# Nanobody substitutions against a DUF7079 family protein

The starting design was a nanobody (VHH) seated against a helical surface of its target, a DUF7079 family protein from Pseudomonadota. All interfaces here were computer-generated, and the effects on binding were predicted from them, not measured.

Target sequence (possibly a single domain): MKSRDQQAPEPLTAERLEVWTVLSELFLDTELSDGDLRRIAANLRESPYAPAEIGRILRSEVMPAFGANLASVAGEWTPWSEDEVRAIMTRSLHGNRIARWFAAFFAWRMIREDWRRIEAMLE

Starting design: QVQLVESGGGLVQAGGSLRLSCAASGFTSSIYIMAWYRQAPGKEREWVAAIFSIGGSTRYADSVKGRFTISRDNAKNTVYLQMNSLKPEDTAVYYCNVFTMDEDYYYEEYWGQGTQVTVSA

Numbering is sequential along each chain, with no antibody scheme. The binder's CDR1 and CDR2 loops, framework Trp47 and CDR3 Phe99 covered a hydrophobic patch around target Trp101, Phe102 and Phe105. Binder Asp104 through Tyr107 lay against target Arg59, while binder Tyr37, Asn97 and Glu109 made polar contacts with target Arg109. Every substitution was made in the binder, and each step was compared with the incumbent, the best design so far.

## Step 1: Ser57Ala + Glu109Asp

Binder Ser57 grazed target Ile98 and Phe102, and binder Glu109 formed salt bridges with target Arg109 and Arg112. Predicted binding was stronger, and this variant became the incumbent. Ala57 rested against target Ile98, while the shorter Asp109 only brushed the arginines. Better nonpolar packing may have outweighed the lost salt bridges, though neither substitution was tested alone.

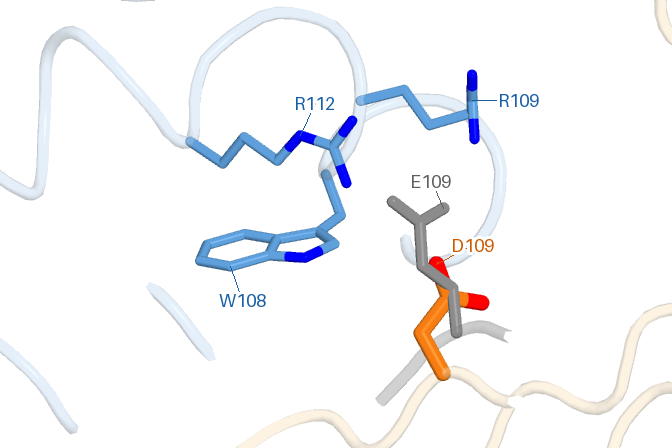
Glu109Asp with target Trp108, Arg109 and Arg112, the old side chain gray, the new orange and target residues blue. Dashes in these pictures mark polar contacts in a single prediction; the text counts only contacts that most of the models share.

## Step 2: Tyr32Arg + Ile33Val + Ile54Val + Thr58Ile

Binder Ile33 spanned target Trp101, Phe102 and Phe105; the other three made only glancing contacts. The predicted loss was large. Arg32 and Val54 gained packing, but Val33 reached only target Phe105 and Ile58 made no stable contact. Shortening the central isoleucine plausibly loosened the hydrophobic fit.

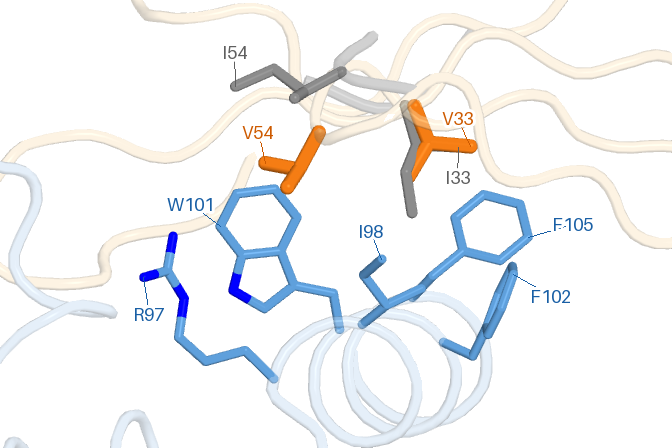
Ile33Val + Ile54Val with target Arg97, Ile98, Trp101, Phe102 and Phe105.

## Step 3: Ser30Arg + Glu108Asp

Neither original residue touched the target consistently. Predicted binding was much weaker. The replacements also stayed clear, yet binder Ile31 and Ile33 lost target Trp101 as other contacts formed. The contacts did not explain this rearrangement.

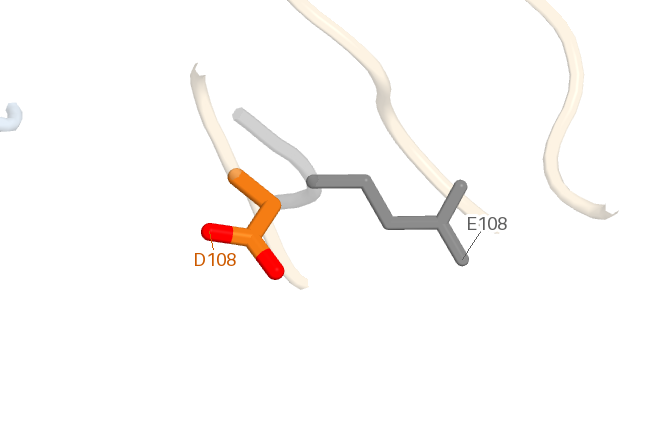
Glu108Asp, with no target residue near enough to draw.

## Step 4: Ala50Thr + Asp104Ser

Binder Ala50 sat against target Phe105, and binder Asp104 made a salt bridge to target Arg56 and a backbone hydrogen bond to target Arg59. A large predicted loss followed, and the binder could not be placed reliably. Threonine may have crowded a tight space, or serine's missing charge may have mattered.

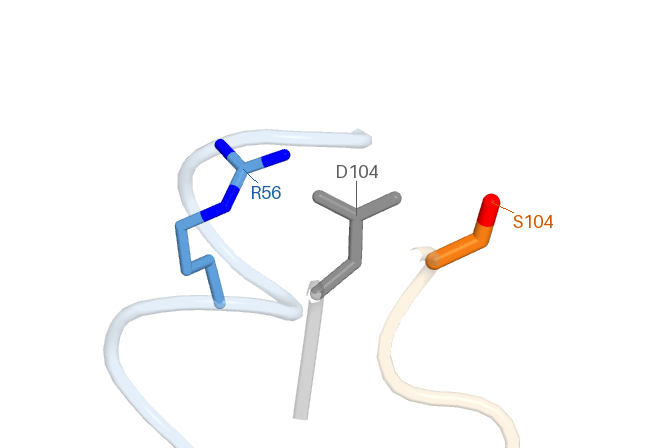
Asp104Ser, overlaid on the incumbent's pose, with target Arg56.

## Step 5: Ile31Leu + Ser53Asn + Tyr107Phe + Glu108Asp

Binder Tyr107 lay against target Arg59, Met63 and Trp108 and hydrogen-bonded to that arginine's backbone. Of the others, only Ile31 held a contact, with target Trp101. Predicted binding fell sharply. Leu31 kept its contact and Phe107 packed more widely, but without a hydroxyl it lost the hydrogen bond, a likely contributor.

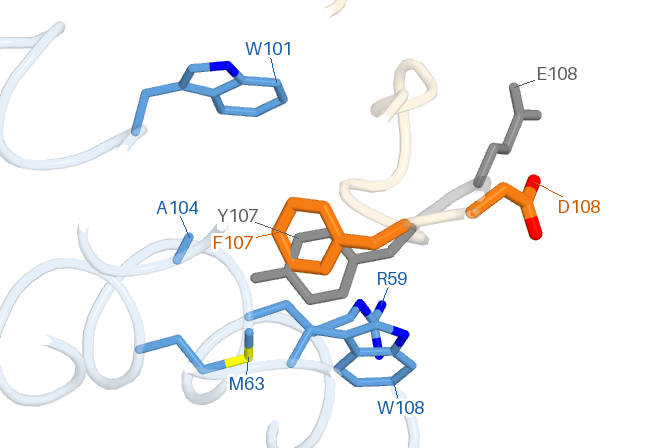
Tyr107Phe + Glu108Asp with target Arg59, Met63, Trp101, Ala104 and Trp108.

## Step 6: Ala57Phe + Phe99Trp

Binder Ala57 touched target Ile98, and binder Phe99 nestled among target Trp101, Ala104, Phe105 and Trp108. The variant was predicted to bind far more weakly. No dependable pose emerged; either enlarged side chain might have overfilled its space.

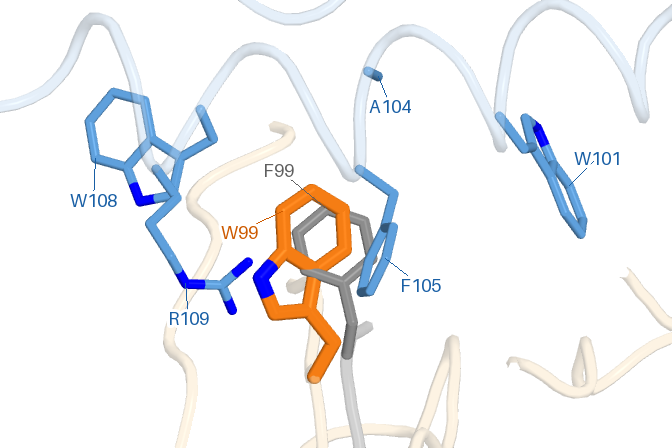
Phe99Trp with target Trp101, Ala104, Phe105, Trp108 and Arg109.

## Step 7: Tyr106Arg + Glu108Asp

Binder Tyr106 leaned on target Arg59, while binder Glu108 had no regular partner. Predicted binding was weaker. Arg106 scarcely reached target Arg59, and Asp108 stayed unengaged. Trading an aromatic ring for a positive charge beside an arginine was probably unfavorable.

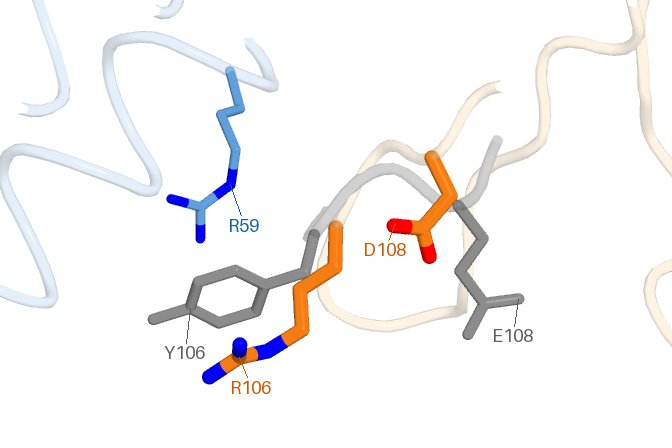
Tyr106Arg + Glu108Asp with target Arg59.

## Step 8: Ser30Arg + Tyr32Leu + Phe52Ala + Glu108Asp

Binder Phe52 covered target Ile98, Trp101 and Phe102, binder Tyr32 skimmed that tryptophan, and the other two lacked stable contacts. The result was a predicted gain, and all four substitutions entered the incumbent.

Leu32 and Arg30 both packed against target Trp101, although Arg30 approached the like-charged target Arg97. Ala52 retained target Ile98 and Phe102, and binder Ile54 settled onto target Ile98 and Trp101. Binder Ile31, Phe99 and Met101 let go of the tryptophan. Removing the bulky ring at position 52 may have let the loops repack, but no substitution was isolated. Ser30Arg + Glu108Asp had fared badly in step 3, so the changes at 32 and 52 apparently compensated for that pair or altered its effect.

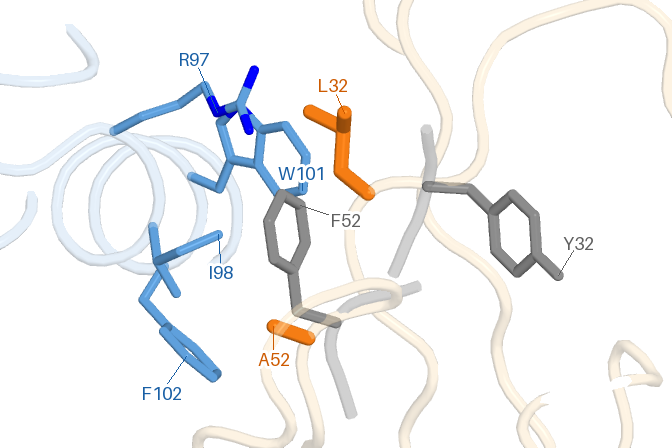
Phe52Ala + Tyr32Leu with target Arg97, Ile98, Trp101 and Phe102.

## Step 9: Leu32Tyr + Ala52Ser

Binder Leu32 contacted target Trp101, and binder Ala52 met target Ile98 and Phe102. Predicted binding weakened greatly. Tyr32 still reached the tryptophan, but binder Arg30 and Ile33 lost it, and binder Ser52 and Ile54 lost target Ile98. A hydroxyl at 52 probably suited this nonpolar spot poorly.

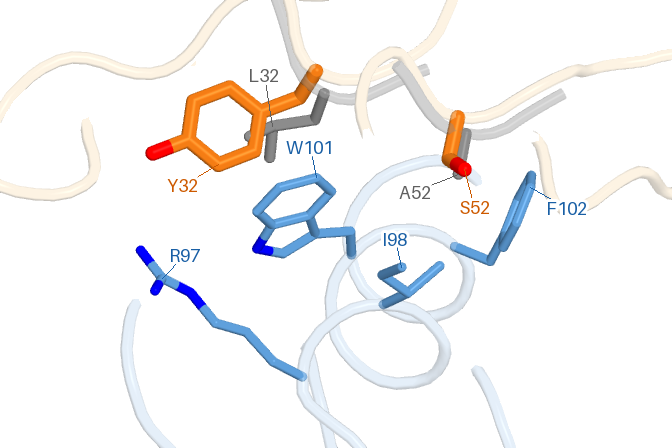
Ala52Ser + Leu32Tyr with target Arg97, Ile98, Trp101 and Phe102.

## Step 10: Ser53Tyr + Tyr105Thr + Tyr106Trp + Tyr107Leu

The three binder tyrosines clustered around target Arg59, while binder Ser53 brushed target Trp101. This step brought a large predicted loss. Trp106 stayed on the arginine, but Thr105 lost its packing against target Arg59 and Ser60. Leu107 gave up the hydrogen bond along with target Ala104 and Trp108. The two smaller side chains likely covered too little surface.

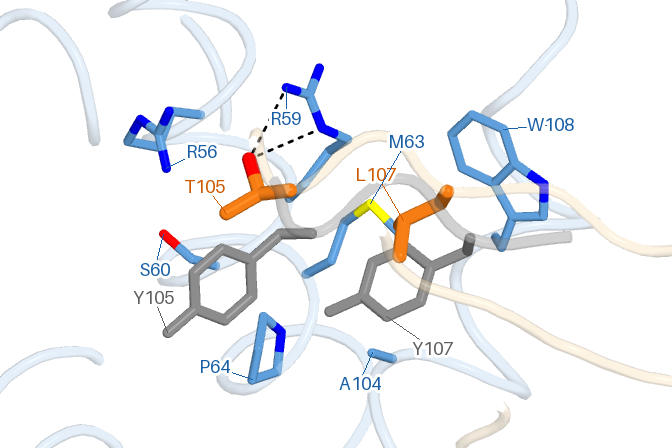
Tyr107Leu + Tyr105Thr with target Arg56, Arg59, Ser60, Met63, Pro64, Ala104 and Trp108.

## Step 11: Leu32Thr + Ile33Phe

Both original residues touched target Trp101, with Ile33 also reaching target Phe102 and Phe105. Predicted binding was far weaker, and the pose was uncertain. Together with step 2, this hinted that position 33 needed isoleucine's size, though Thr32 may have contributed.

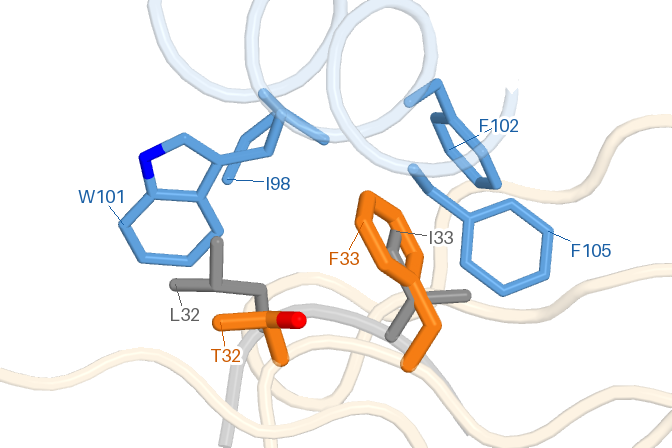
Ile33Phe + Leu32Thr with target Ile98, Trp101, Phe102 and Phe105.

## Step 12: Ala57Leu + Phe99Leu + Tyr105Arg + Asp108Asn

Binder Phe99 contacted target Ala104, Phe105 and Trp108, and binder Tyr105 lay across target Arg56, Arg59 and Ser60. The other two were marginal. The predicted loss was again large, with no trustworthy pose. Lost aromatic packing and repulsion between Arg105 and the target's arginines were both plausible causes.

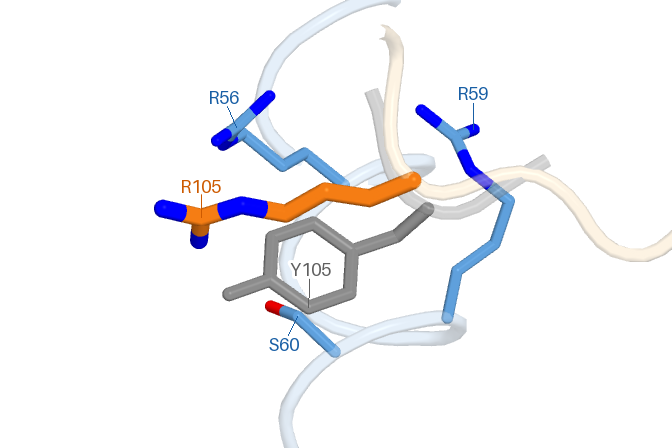
Tyr105Arg, overlaid on the incumbent's pose, with target Arg56, Arg59 and Ser60.

## Step 13: Arg59Ser + Phe99Ile

The binder's own Arg59 rested on target Phe102, and binder Phe99 on target Ala104, Phe105 and Trp108. Predicted binding dropped steeply. The complex could not be modelled confidently, perhaps because both smaller side chains left gaps over the hydrophobic patch.

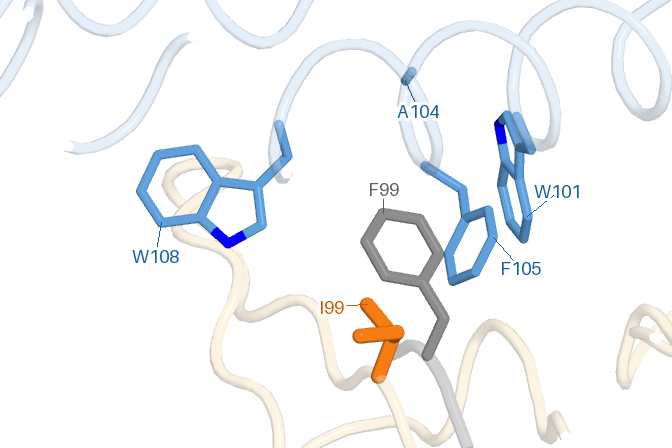
Phe99Ile with target Trp101, Ala104, Phe105 and Trp108.

## Step 14: Leu32Lys + Ala52Ser + Gly56Asn + Glu103Asp

Binder Leu32 met target Trp101, and binder Ala52 met target Ile98 and Phe102; Gly56 and Glu103 made little or no contact. The variant showed a predicted loss. Lys32 kept the tryptophan, but binder Arg30 left it. Ser52 again missed target Ile98, consistent with a preference for alanine there.

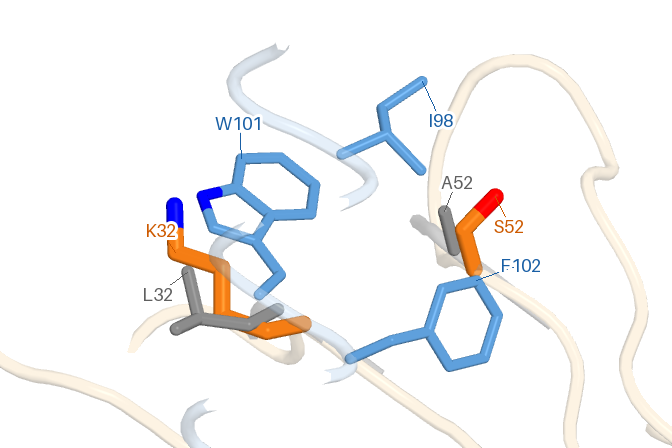
Ala52Ser + Leu32Lys with target Ile98, Trp101 and Phe102.

## Step 15: Ala52Met + Asp104Trp

Binder Ala52 adjoined target Ile98 and Phe102, and binder Asp104 paired with target Arg56. Much weaker binding was predicted. Met52 traded target Ile98 for Trp101, binder Ile54 lost both, and Trp104 kept the backbone hydrogen bond without the salt bridge. Renewed bulk at 52, the lost charge, or both could have been responsible.

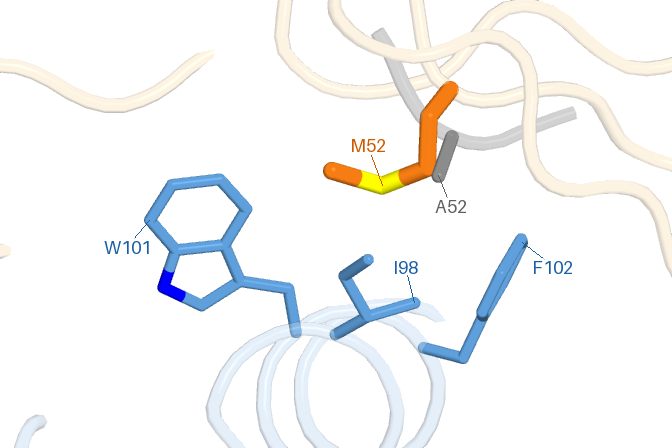
Ala52Met with target Ile98, Trp101 and Phe102.

## Step 16: Ile51Val + Tyr105Phe

Binder Ile51 grazed target Phe102, and binder Tyr105 covered target Arg56, Arg59 and Ser60. Predicted binding was essentially unchanged, so the incumbent stayed. The new phenylalanine preserved the packing and the backbone hydrogen bond to target Arg59, suggesting that the ring mattered here more than the hydroxyl.

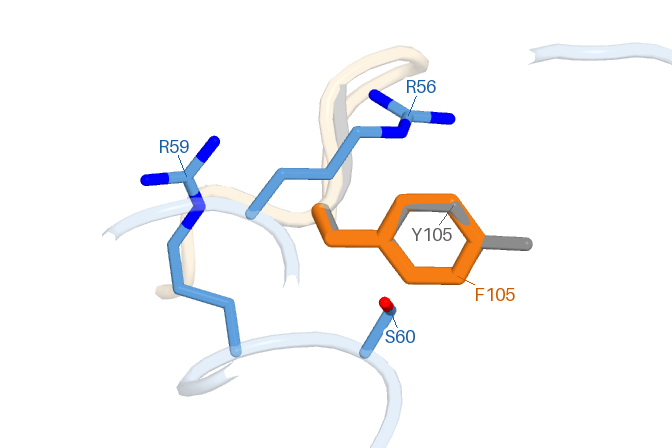
Tyr105Phe with target Arg56, Arg59 and Ser60.

## The final design

The best design came from step 8 and carried Ser30Arg + Tyr32Leu + Phe52Ala + Ser57Ala + Glu108Asp + Glu109Asp. Its predicted binding was far stronger than the starting design's. In its confidently modelled interface, binder Asp109 did form a salt bridge with target Arg109.

Final sequence: QVQLVESGGGLVQAGGSLRLSCAASGFTSRILIMAWYRQAPGKEREWVAAIASIGGATRYADSVKGRFTISRDNAKNTVYLQMNSLKPEDTAVYYCNVFTMDEDYYYDDYWGQGTQVTVSA

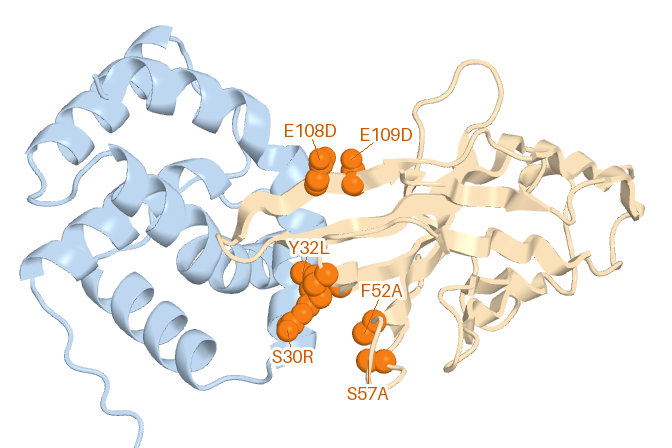
The final complex, with the target pale blue, the binder pale orange and side chains changed from the start as orange spheres.

## What the target wants from a binder

Over the target's hydrophobic patch, the predictions favored closely fitted nonpolar binder residues: Leu32, Ile33, Ile54 and Phe99, with small alanines at 50, 52 and 57. Around target Arg59, they favored aromatic rings at binder 105 through 107, with tyrosine or phenylalanine at 105 and a hydrogen-bonding tyrosine at 107. Acidic binder residues at 104 and 109 complemented target Arg56 and Arg109.

The predictions disfavored variants that resized binder 33 or 99, put serine or methionine at 52, removed the charge at 104 or the hydroxyl at 107, or placed arginine at 105 or 106. Because every step combined substitutions, these preferences for single positions remained inferences.